Researcher: A phenylalanine on a strand of YgaV, a putative helix-turn-helix transcriptional regulator from Bacillota, offers an aromatic patch amid largely polar neighbours. How does the starting nanobody meet it?

The target: MEQKSRQIAKLLRVLANEYRLLILCELIKEPKTVGALGEKINSISQPALSQHLSLLKAHGILDSSKSGQSVTYFLADSRVREIIALLKEHYCEQDE

The starting binder: QVQLVESGGGLVQTGDSLRLSCAASGRTSSIYWMGWFRQAPGKERELVAAISLFSGSEYYADFAKGRFTISRDNAKNMLYLRMSSLKPEDTAVYYCAAIAYDPSRNYYRSGFYWGQGTQVTVSS

Modelled complex:
Amino acid sequence: MEQKSRQIAKLLRVLANEYRLLILCELIKEPKTVGALGEKINSISQPALSQHLSLLKAHGILDSSKSGQSVTYFLADSRVREIIALLKEHYCEQDE
Amino acid sequence: QVQLVESGGGLVQTGDSLRLSCAASGRTSSIYWMGWFRQAPGKERELVAAISLFSGSEYYADFAKGRFTISRDNAKNMLYLRMSSLKPEDTAVYYCAAIAYDPSRNYYRSGFYWGQGTQVTVSS
């Protein structure tokens, strides 16, 4: 239990960022290319967006799939998907 | 493992209709999302339409609304895209895609799977 609580705390620290939450809110709807994400989340630079995506991927929250030169990101952890869905349901009035 | 094979592409004229098919095989019971993407030369791949296999909810890109219809046949593990009122701008390679649980190491992990693509060419 104590080791599990540390893992959960680490996960929550990764989620605790406005832009990473925005990325997850977009990807819960459907997978998106980096370009498509940039169009939706245009309040930060492309390098900053890429850094957030890399961090989320490094923690196994997201993964990417390459086909040709196209790179598409998607939610790869169903537990995180459920957390984000719950947060949207109870804290967000905007529907997607 | 999930394998996707598209079919139904071809050369058609402006205004024509065309139906694309995608056959899924392998661990198809773990699929929870399927969709169609397209990619024209020199352009980024874009989502056309998608369906959630949990809820049956459908998504359509703005350019597809009113012209394209996504559907599936669970018994046959088939995904379809019916395209009507086709325009030269719809010319692209169309890809079937799926998201499925991937139990390689963890029950909660998902994987993303692409088909090989099928060419649709709409002449003036």
């Amino acid at each position: 239990m104590e080791q599990k609580s540390r893992q959960i705390a680490k996960l929550l620290r990764v989620l605790a960022n406005e832009y990473r939450l925005l990325i997850l809110c977009e990807l819960i709807k459907e997978p998106k290319t980096v370009g498509a994400l940039g169009e939706k989340i245009n309040s930060i630079s492309q390098p900053a967006l890429s850094q957030h995506l890399s961090l989320l991927k490094a923690h196994g929250i997201l993964d990417s799939s390459k086909s040709g030169q196209s790179v598409t990101y998607f939610l790869a952890d169903s537990r995180v998907r459920e957390i984000i869905a719950l947060l949207k349901e109870h804290y967000c009035e905007q529907d997607e | 493992q999930v394998q996707l094979v598209e079919s139904g592409g071809g050369l058609v004229q402006t205004g024509d209709s065309l139906r694309l098919s995608c056959a899924a095989s392998g661990r198809t019971s773990s699929i929870y999302w399927m969709g169609w993407f397209r990619q024209a030369p020199g352009k980024e791949r874009e989502l056309v339409a998608a369906i959630s296999l949990f809820s049956g909810s459908e998504y359509y890109a703005d350019f597809a609304k009113g012209r394209f219809t996504i559907s599936r046949d669970n018994a046959k593990n088939m995904l379809y895209l019916r395209m009507s009122s086709l325009k030269p701008e719809d010319t692209a390679v169309y890809y079937c895609a799926a998201i499925a649980y991937d139990p390689s190491r963890n029950y909660y992990r998902s994987g993303f799977y692409w088909g090989q693509g099928t060419q649709v060419t709409v002449s003036s």

Modeller: Every structure and binding effect here is a computed prediction, with no laboratory measurement behind it. Numbering runs sequentially along each chain. That residue is target Phe74, which shares binder Ile99 and Phe112 with target Pro31. Also in CDR3, binder Tyr108, Arg109 and Ser110 hydrogen-bond to the backbones of target Ser78, Gly60 and Ala76, respectively. From the binder's framework, Glu44 bonds to target Thr33 and Gly35, Arg45 to Ser67, and Trp114 to Ser65. This design is our first reference, and any mutant that beats the reference replaces it.

Researcher: What happens with binder Tyr59 to Phe and Tyr108 to Trp?

Modeller: The mutant is far inferior by the score. Binder Phe59, in CDR2, still touches target Glu30, and Trp108 keeps the tyrosine's contacts with target Asp77, Ser78 and Arg79. Binder Glu44 loses its bond to target Gly35, but the contacts hardly explain so large a drop.

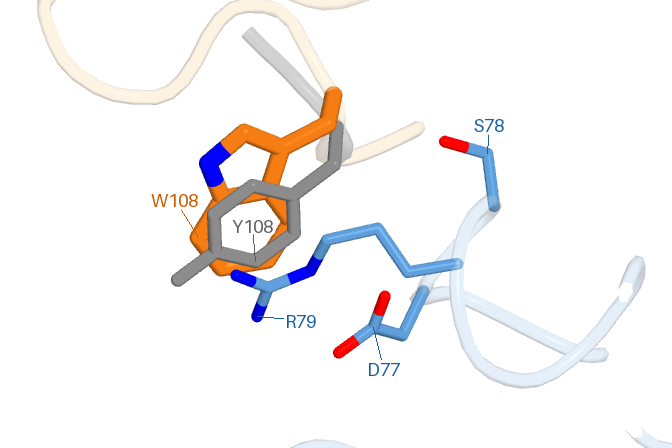
Binder Tyr108 to Trp beside target Asp77, Ser78 and Arg79, with the old side chain gray, the new one orange and target residues blue. These views use one predicted model apiece and draw its polar contacts as dashes; the text follows the consensus of the predictions, so the two can differ.

Researcher: And Tyr108 to His, Arg109 to Ile and Phe112 to Trp?

Modeller: Together they are predicted to be very harmful. None of the new residues can be placed reliably. The originals cover target Pro31, Phe74 and the stretch from Ala76 to Arg79, so several CDR3 supports may be disturbed at once.

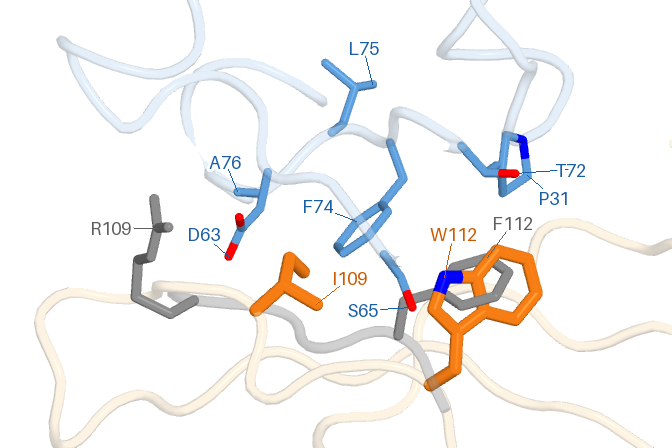
Binder Phe112 to Trp and Arg109 to Ile, with target Pro31, Phe74 and Ala76.

Researcher: What about Tyr59 to Met with Ser110 to Trp?

Modeller: That pair is predicted to destabilize the complex. Binder Met59 adds target Lys29 to its Glu30 contact. Where the serine meets only target Ala76, Trp110 also reaches Leu75, Ser78 and Arg81, while binder Glu44 loses its bond to target Gly35. Accommodating the large ring may cost more than its contacts repay.

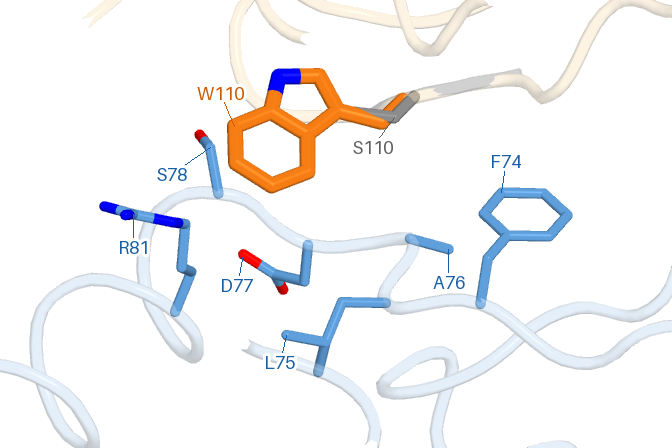
Binder Ser110 to Trp among target Leu75, Ala76, Ser78 and Arg81.

Researcher: How do Phe54 to Leu and Ser110 to Val fare?

Modeller: This mutant is superior by the score and becomes the reference. Binder Val110 keeps the backbone bond to target Ala76 and adds contact with Phe74, plausibly because a small hydrophobic side chain suits that ring. In CDR2, Leu54 grazes target Arg81, where the phenylalanine has no lasting partner. Binder Arg109 and Phe112 give up packing against target Gly60 and Thr72, respectively.

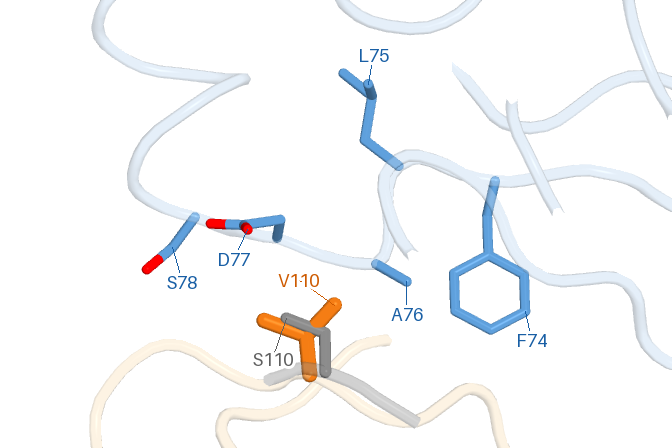
Binder Ser110 to Val near target Phe74 and Ala76.

Researcher: What follows from Ser52 to Asp and Phe112 to Met?

Modeller: They are predicted to be helpful, and both join the reference. Binder Met112 keeps target Pro31, Ser65 and Phe74 and recovers Thr72, so a flexible chain may fit these strands better than a rigid ring. Binder Trp114 also reaches target Thr72, and binder Glu44 gains contacts with target Gly35 and Ala36. Position 52, in CDR2, has no stable contact either way, though it could still contribute.

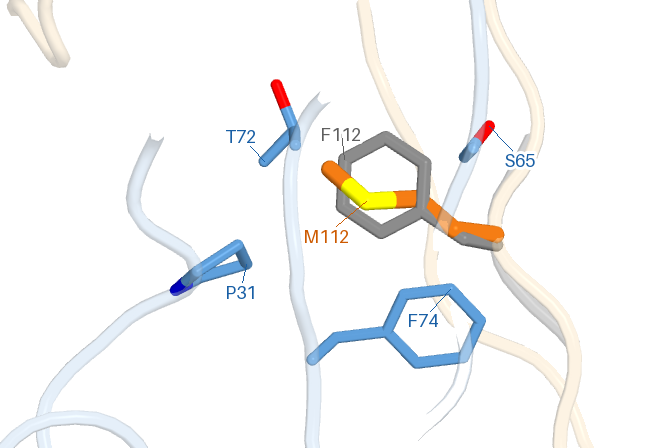
Binder Phe112 to Met against target Pro31, Ser65, Thr72 and Phe74.

Researcher: Take Tyr108 to Asp, Arg109 to Asn and Val110 to Tyr.

Modeller: These are predicted to destabilize the complex greatly. Binder Asp108 and Asn109 merely brush target Ala76, losing the bonds to Ser78 and Gly60, while Tyr110 leaves target Phe74 for Asp77 and Ser78. New salt bridges, from binder Asp52 to target Arg81 and binder Arg105 to target Asp63, apparently cannot compensate.

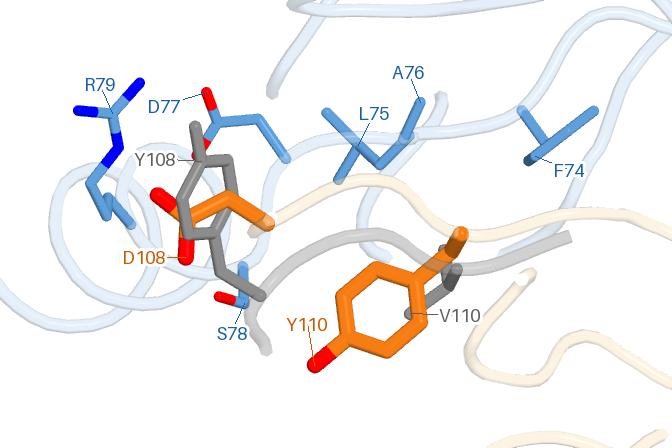
Binder Val110 to Tyr and Tyr108 to Asp along target Phe74 through Arg79.

Researcher: And Tyr59 to Arg, Tyr107 to Arg and Tyr108 to Asn?

Modeller: The combination is predicted to be harmless, with no clear gain, so the reference stays. Binder Asn108 keeps the backbone bonds to target Ser78 but loses Asp77 and a hydrogen bond to Arg79. Binder Arg107 loses a faint touch on that same arginine. Binder Arg59 forms a salt bridge with target Glu30, although close to the positive Lys29 and Lys32. Gains and losses may cancel.

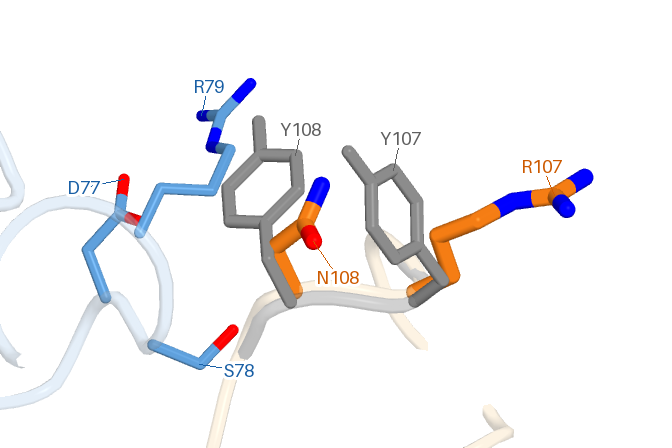
Binder Tyr108 to Asn and Tyr107 to Arg beside target Asp77, Ser78 and Arg79.

Researcher: What if Tyr108 to Asn comes with Met112 to Phe?

Modeller: By the score, that is far inferior. Binder Asn108 sheds the same contacts, Phe112 loses target Thr72, and binder Glu44 and Arg109 lose bonds to target Ala36 and Ala76. This fits a preference for methionine at 112, though the asparagine may carry a cost that the previous mutant masks.

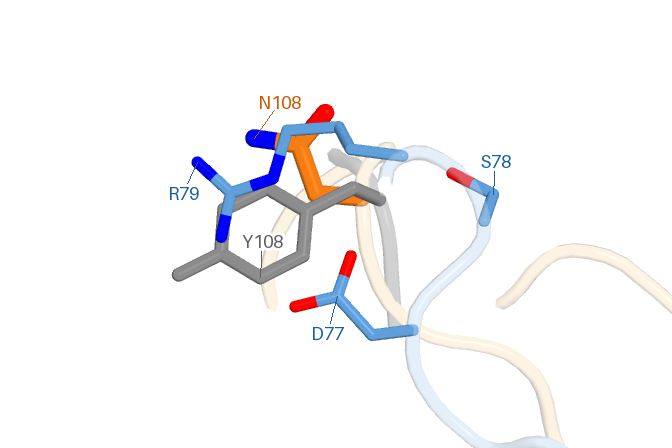
Binder Tyr108 to Asn with target Asp77, Ser78 and Arg79.

Researcher: How about Arg109 to Gly and Gly111 to Phe?

Modeller: They are predicted to be severely harmful. In the reference, binder Arg109 bonds to the backbones of target Gly60 and Ala76, and binder Gly111 skims target Phe74. The replacements have no trustworthy placement, so lost anchoring and crowding are only possible explanations.

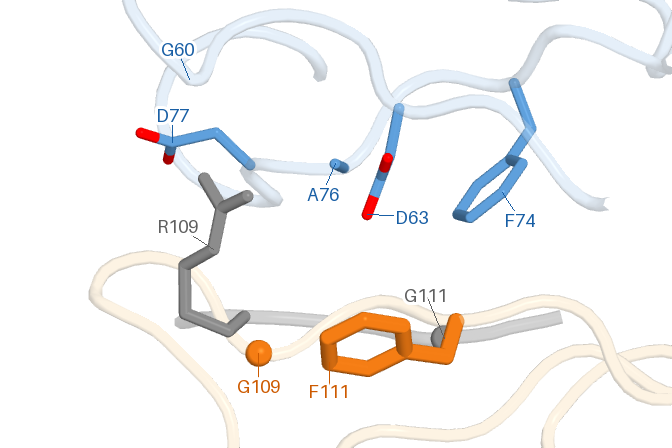
Binder Arg109 to Gly and Gly111 to Phe, overlaid on the reference pose near target Gly60, Phe74 and Ala76.

Researcher: What do Tyr32 to Glu and Ile99 to Phe give?

Modeller: A mutant that is inferior by the score. Binder position 32, in CDR1, has no persistent contact before or after. Phe99 adds target Phe74 to its Pro31 contact, but binder Val110 loses that ring, and binder Glu44 and Arg109 each lose a hydrogen bond. The larger side chain may displace useful neighbours.

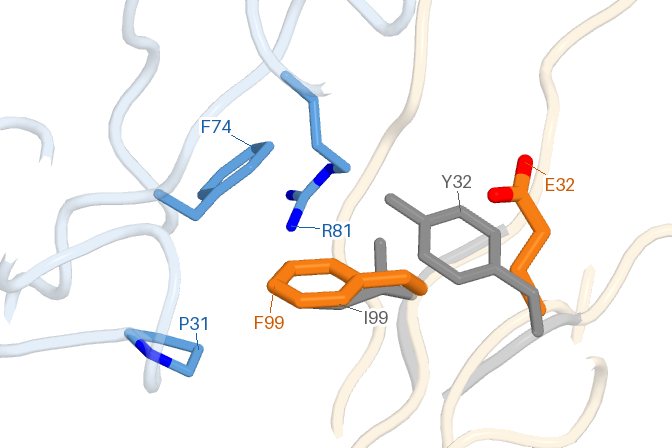
Binder Ile99 to Phe and Tyr32 to Glu, with target Pro31, Phe74 and Arg81.

Researcher: Consider Tyr108 to Ile with Gly111 to Glu.

Modeller: The pair is predicted to be harmful. Binder Ile108 retains the backbone bonds to target Ser78 but loses Asp77 and the hydrogen bond to Arg79. Binder Glu111 brings negative charge near target Asp63, probably causing repulsion. A new bond from binder Tyr107's backbone to target Ser78 seems insufficient.

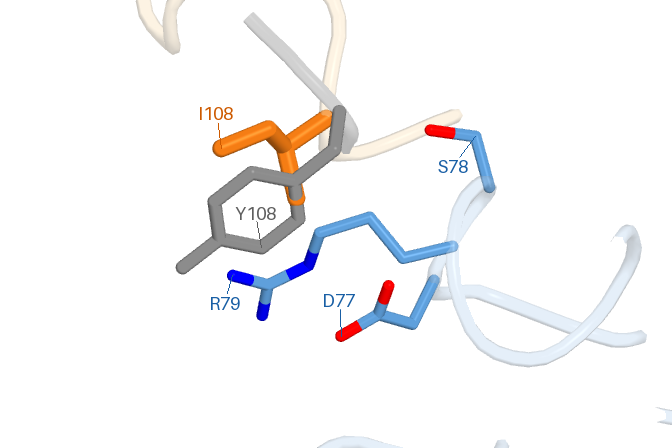
Binder Tyr108 to Ile next to target Asp77, Ser78 and Arg79.

Researcher: And Trp33 to Ile, Ser57 to Arg and Val110 to Ala?

Modeller: They are predicted to destabilize the complex strongly. In CDR1, binder Ile33 loses the tryptophan's hold on target Pro31 and only grazes Arg81. Ala110 falls short of target Phe74, while position 57, in CDR2, remains without a regular partner. Losing hydrophobic cover probably outweighs the gains, which include a salt bridge from binder Asp52 to target Arg81.

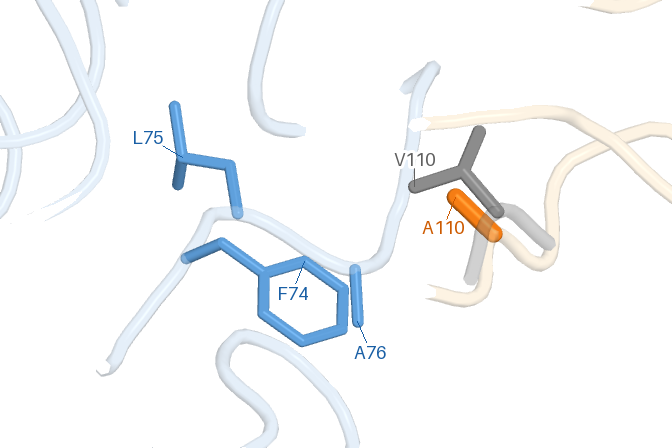
Binder Val110 to Ala beside target Phe74, Leu75 and Ala76.

Researcher: What about Ser57 to Arg, Ile99 to Val and Gly111 to Ser?

Modeller: They are predicted to stabilize the complex, and all three enter the reference. Binder Arg57 makes no lasting contact, Val99 eases off target Pro31, and Ser111 skims target Phe74 as the glycine does. Binder Trp33 gains target Glu30, while binder Glu44 loses target Gly35 and Ala36. These contacts do not clearly explain the improvement.

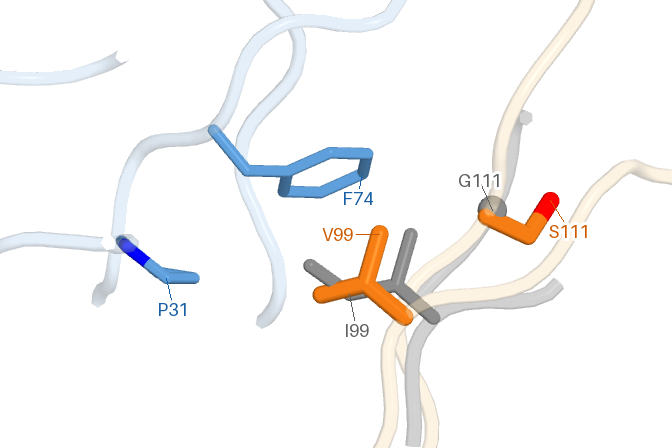
Binder Ile99 to Val and Gly111 to Ser near target Pro31 and Phe74.

Researcher: How does Trp33 to Tyr with Val110 to Ile compare?

Modeller: It is inferior by the score. Binder Tyr33 keeps target Pro31 but loses Glu30, while Ile110 keeps the valine's contacts and adds target Ser78. Either the smaller ring or the extra bulk at 110 could be responsible.

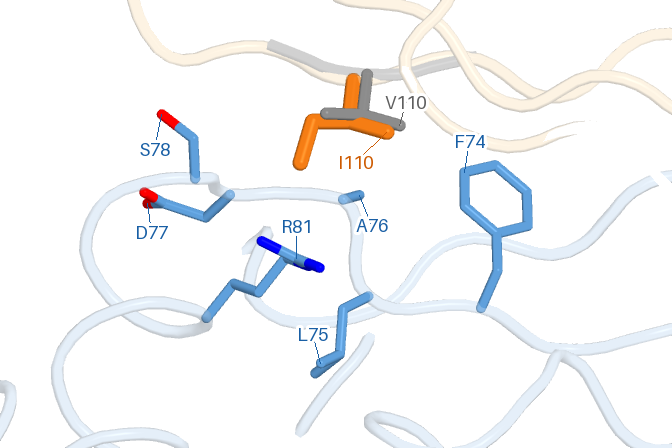
Binder Val110 to Ile with target Phe74, Ala76 and Ser78.

Researcher: And Glu58 to Thr with Val110 to Ala?

Modeller: That is predicted to be harmful. Neither residue at binder position 58, in CDR2, engages the target consistently. Ala110 keeps its bond to target Ala76 but again loses Phe74, the likelier cause, even though binder Arg109 regains packing against target Gly60.

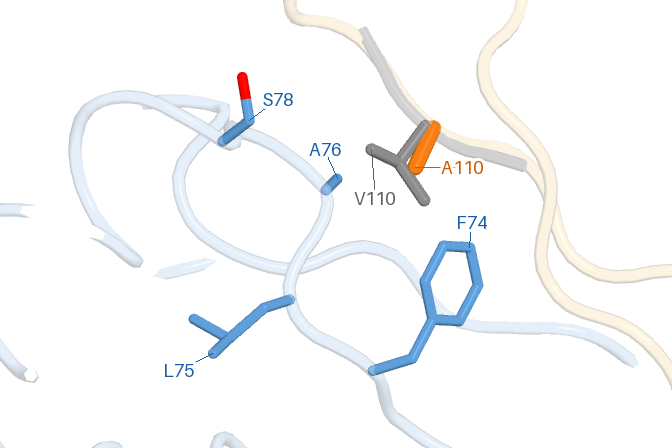
Binder Val110 to Ala among target Phe74, Leu75, Ala76 and Ser78.

Researcher: What happens with Tyr108 to Asp and Met112 to Trp?

Modeller: The mutant is markedly inferior by the score, a large drop, and where either residue sits is uncertain. Aspartate might be repelled by target Asp77, against which the tyrosine rests, and tryptophan might overfill the methionine's place by target Pro31 and Phe74.

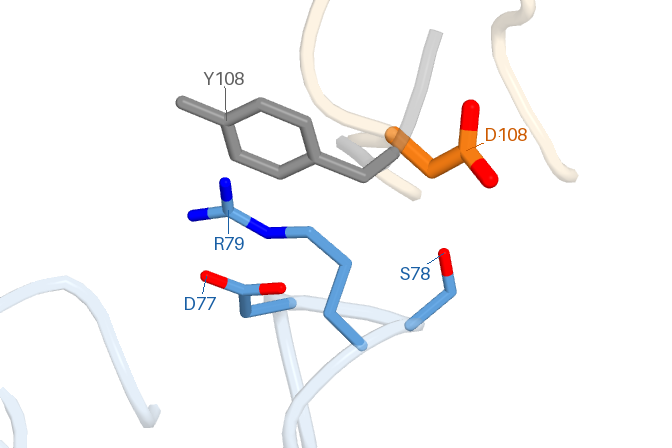
Binder Tyr108 to Asp, overlaid on the reference pose beside target Asp77, Ser78 and Arg79.

Researcher: Which design is best overall?

Modeller: The one carrying Ser52 to Asp, Phe54 to Leu, Ser57 to Arg, Ile99 to Val, Ser110 to Val, Gly111 to Ser and Phe112 to Met. It is far superior to the start by the score, with a confidently predicted interface.

Its sequence: QVQLVESGGGLVQTGDSLRLSCAASGRTSSIYWMGWFRQAPGKERELVAAIDLLSGREYYADFAKGRFTISRDNAKNMLYLRMSSLKPEDTAVYYCAAVAYDPSRNYYRVSMYWGQGTQVTVSS

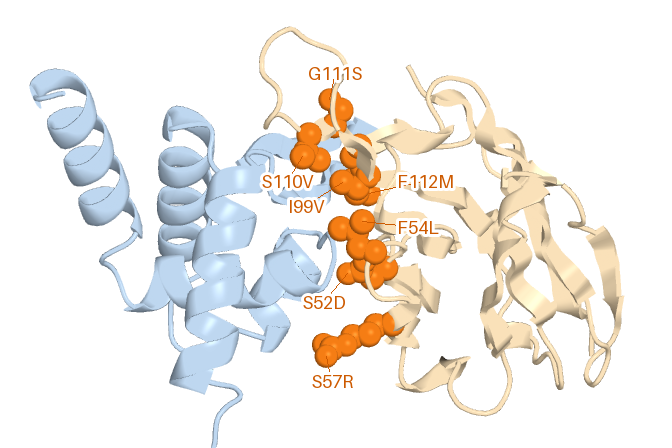
The whole final complex, with the target pale blue, the binder pale orange and side chains that differ from the start as orange spheres.

Researcher: So what does this target want from a binder?

Modeller: The predictions favor a CDR3 that bonds to the backbone of target Gly60, Ala76 and Ser78 while covering Pro31 and Phe74. In the binder, that means tyrosine at 108, arginine's long hydrogen-bonding chain at 109, compact hydrophobic valine at 110 and flexible methionine at 112. Binder Trp33 supplies a broad ring against target Glu30 and Pro31, and framework Arg45, Leu47 and Trp114, never varied, extend the interface.

The predictions disfavor shrinking or enlarging binder Val110, aromatic rings at 99, 111 or 112, and acids at 108 or 111, near the target's aspartates. Because substitutions always come in groups here, each preference remains an inference.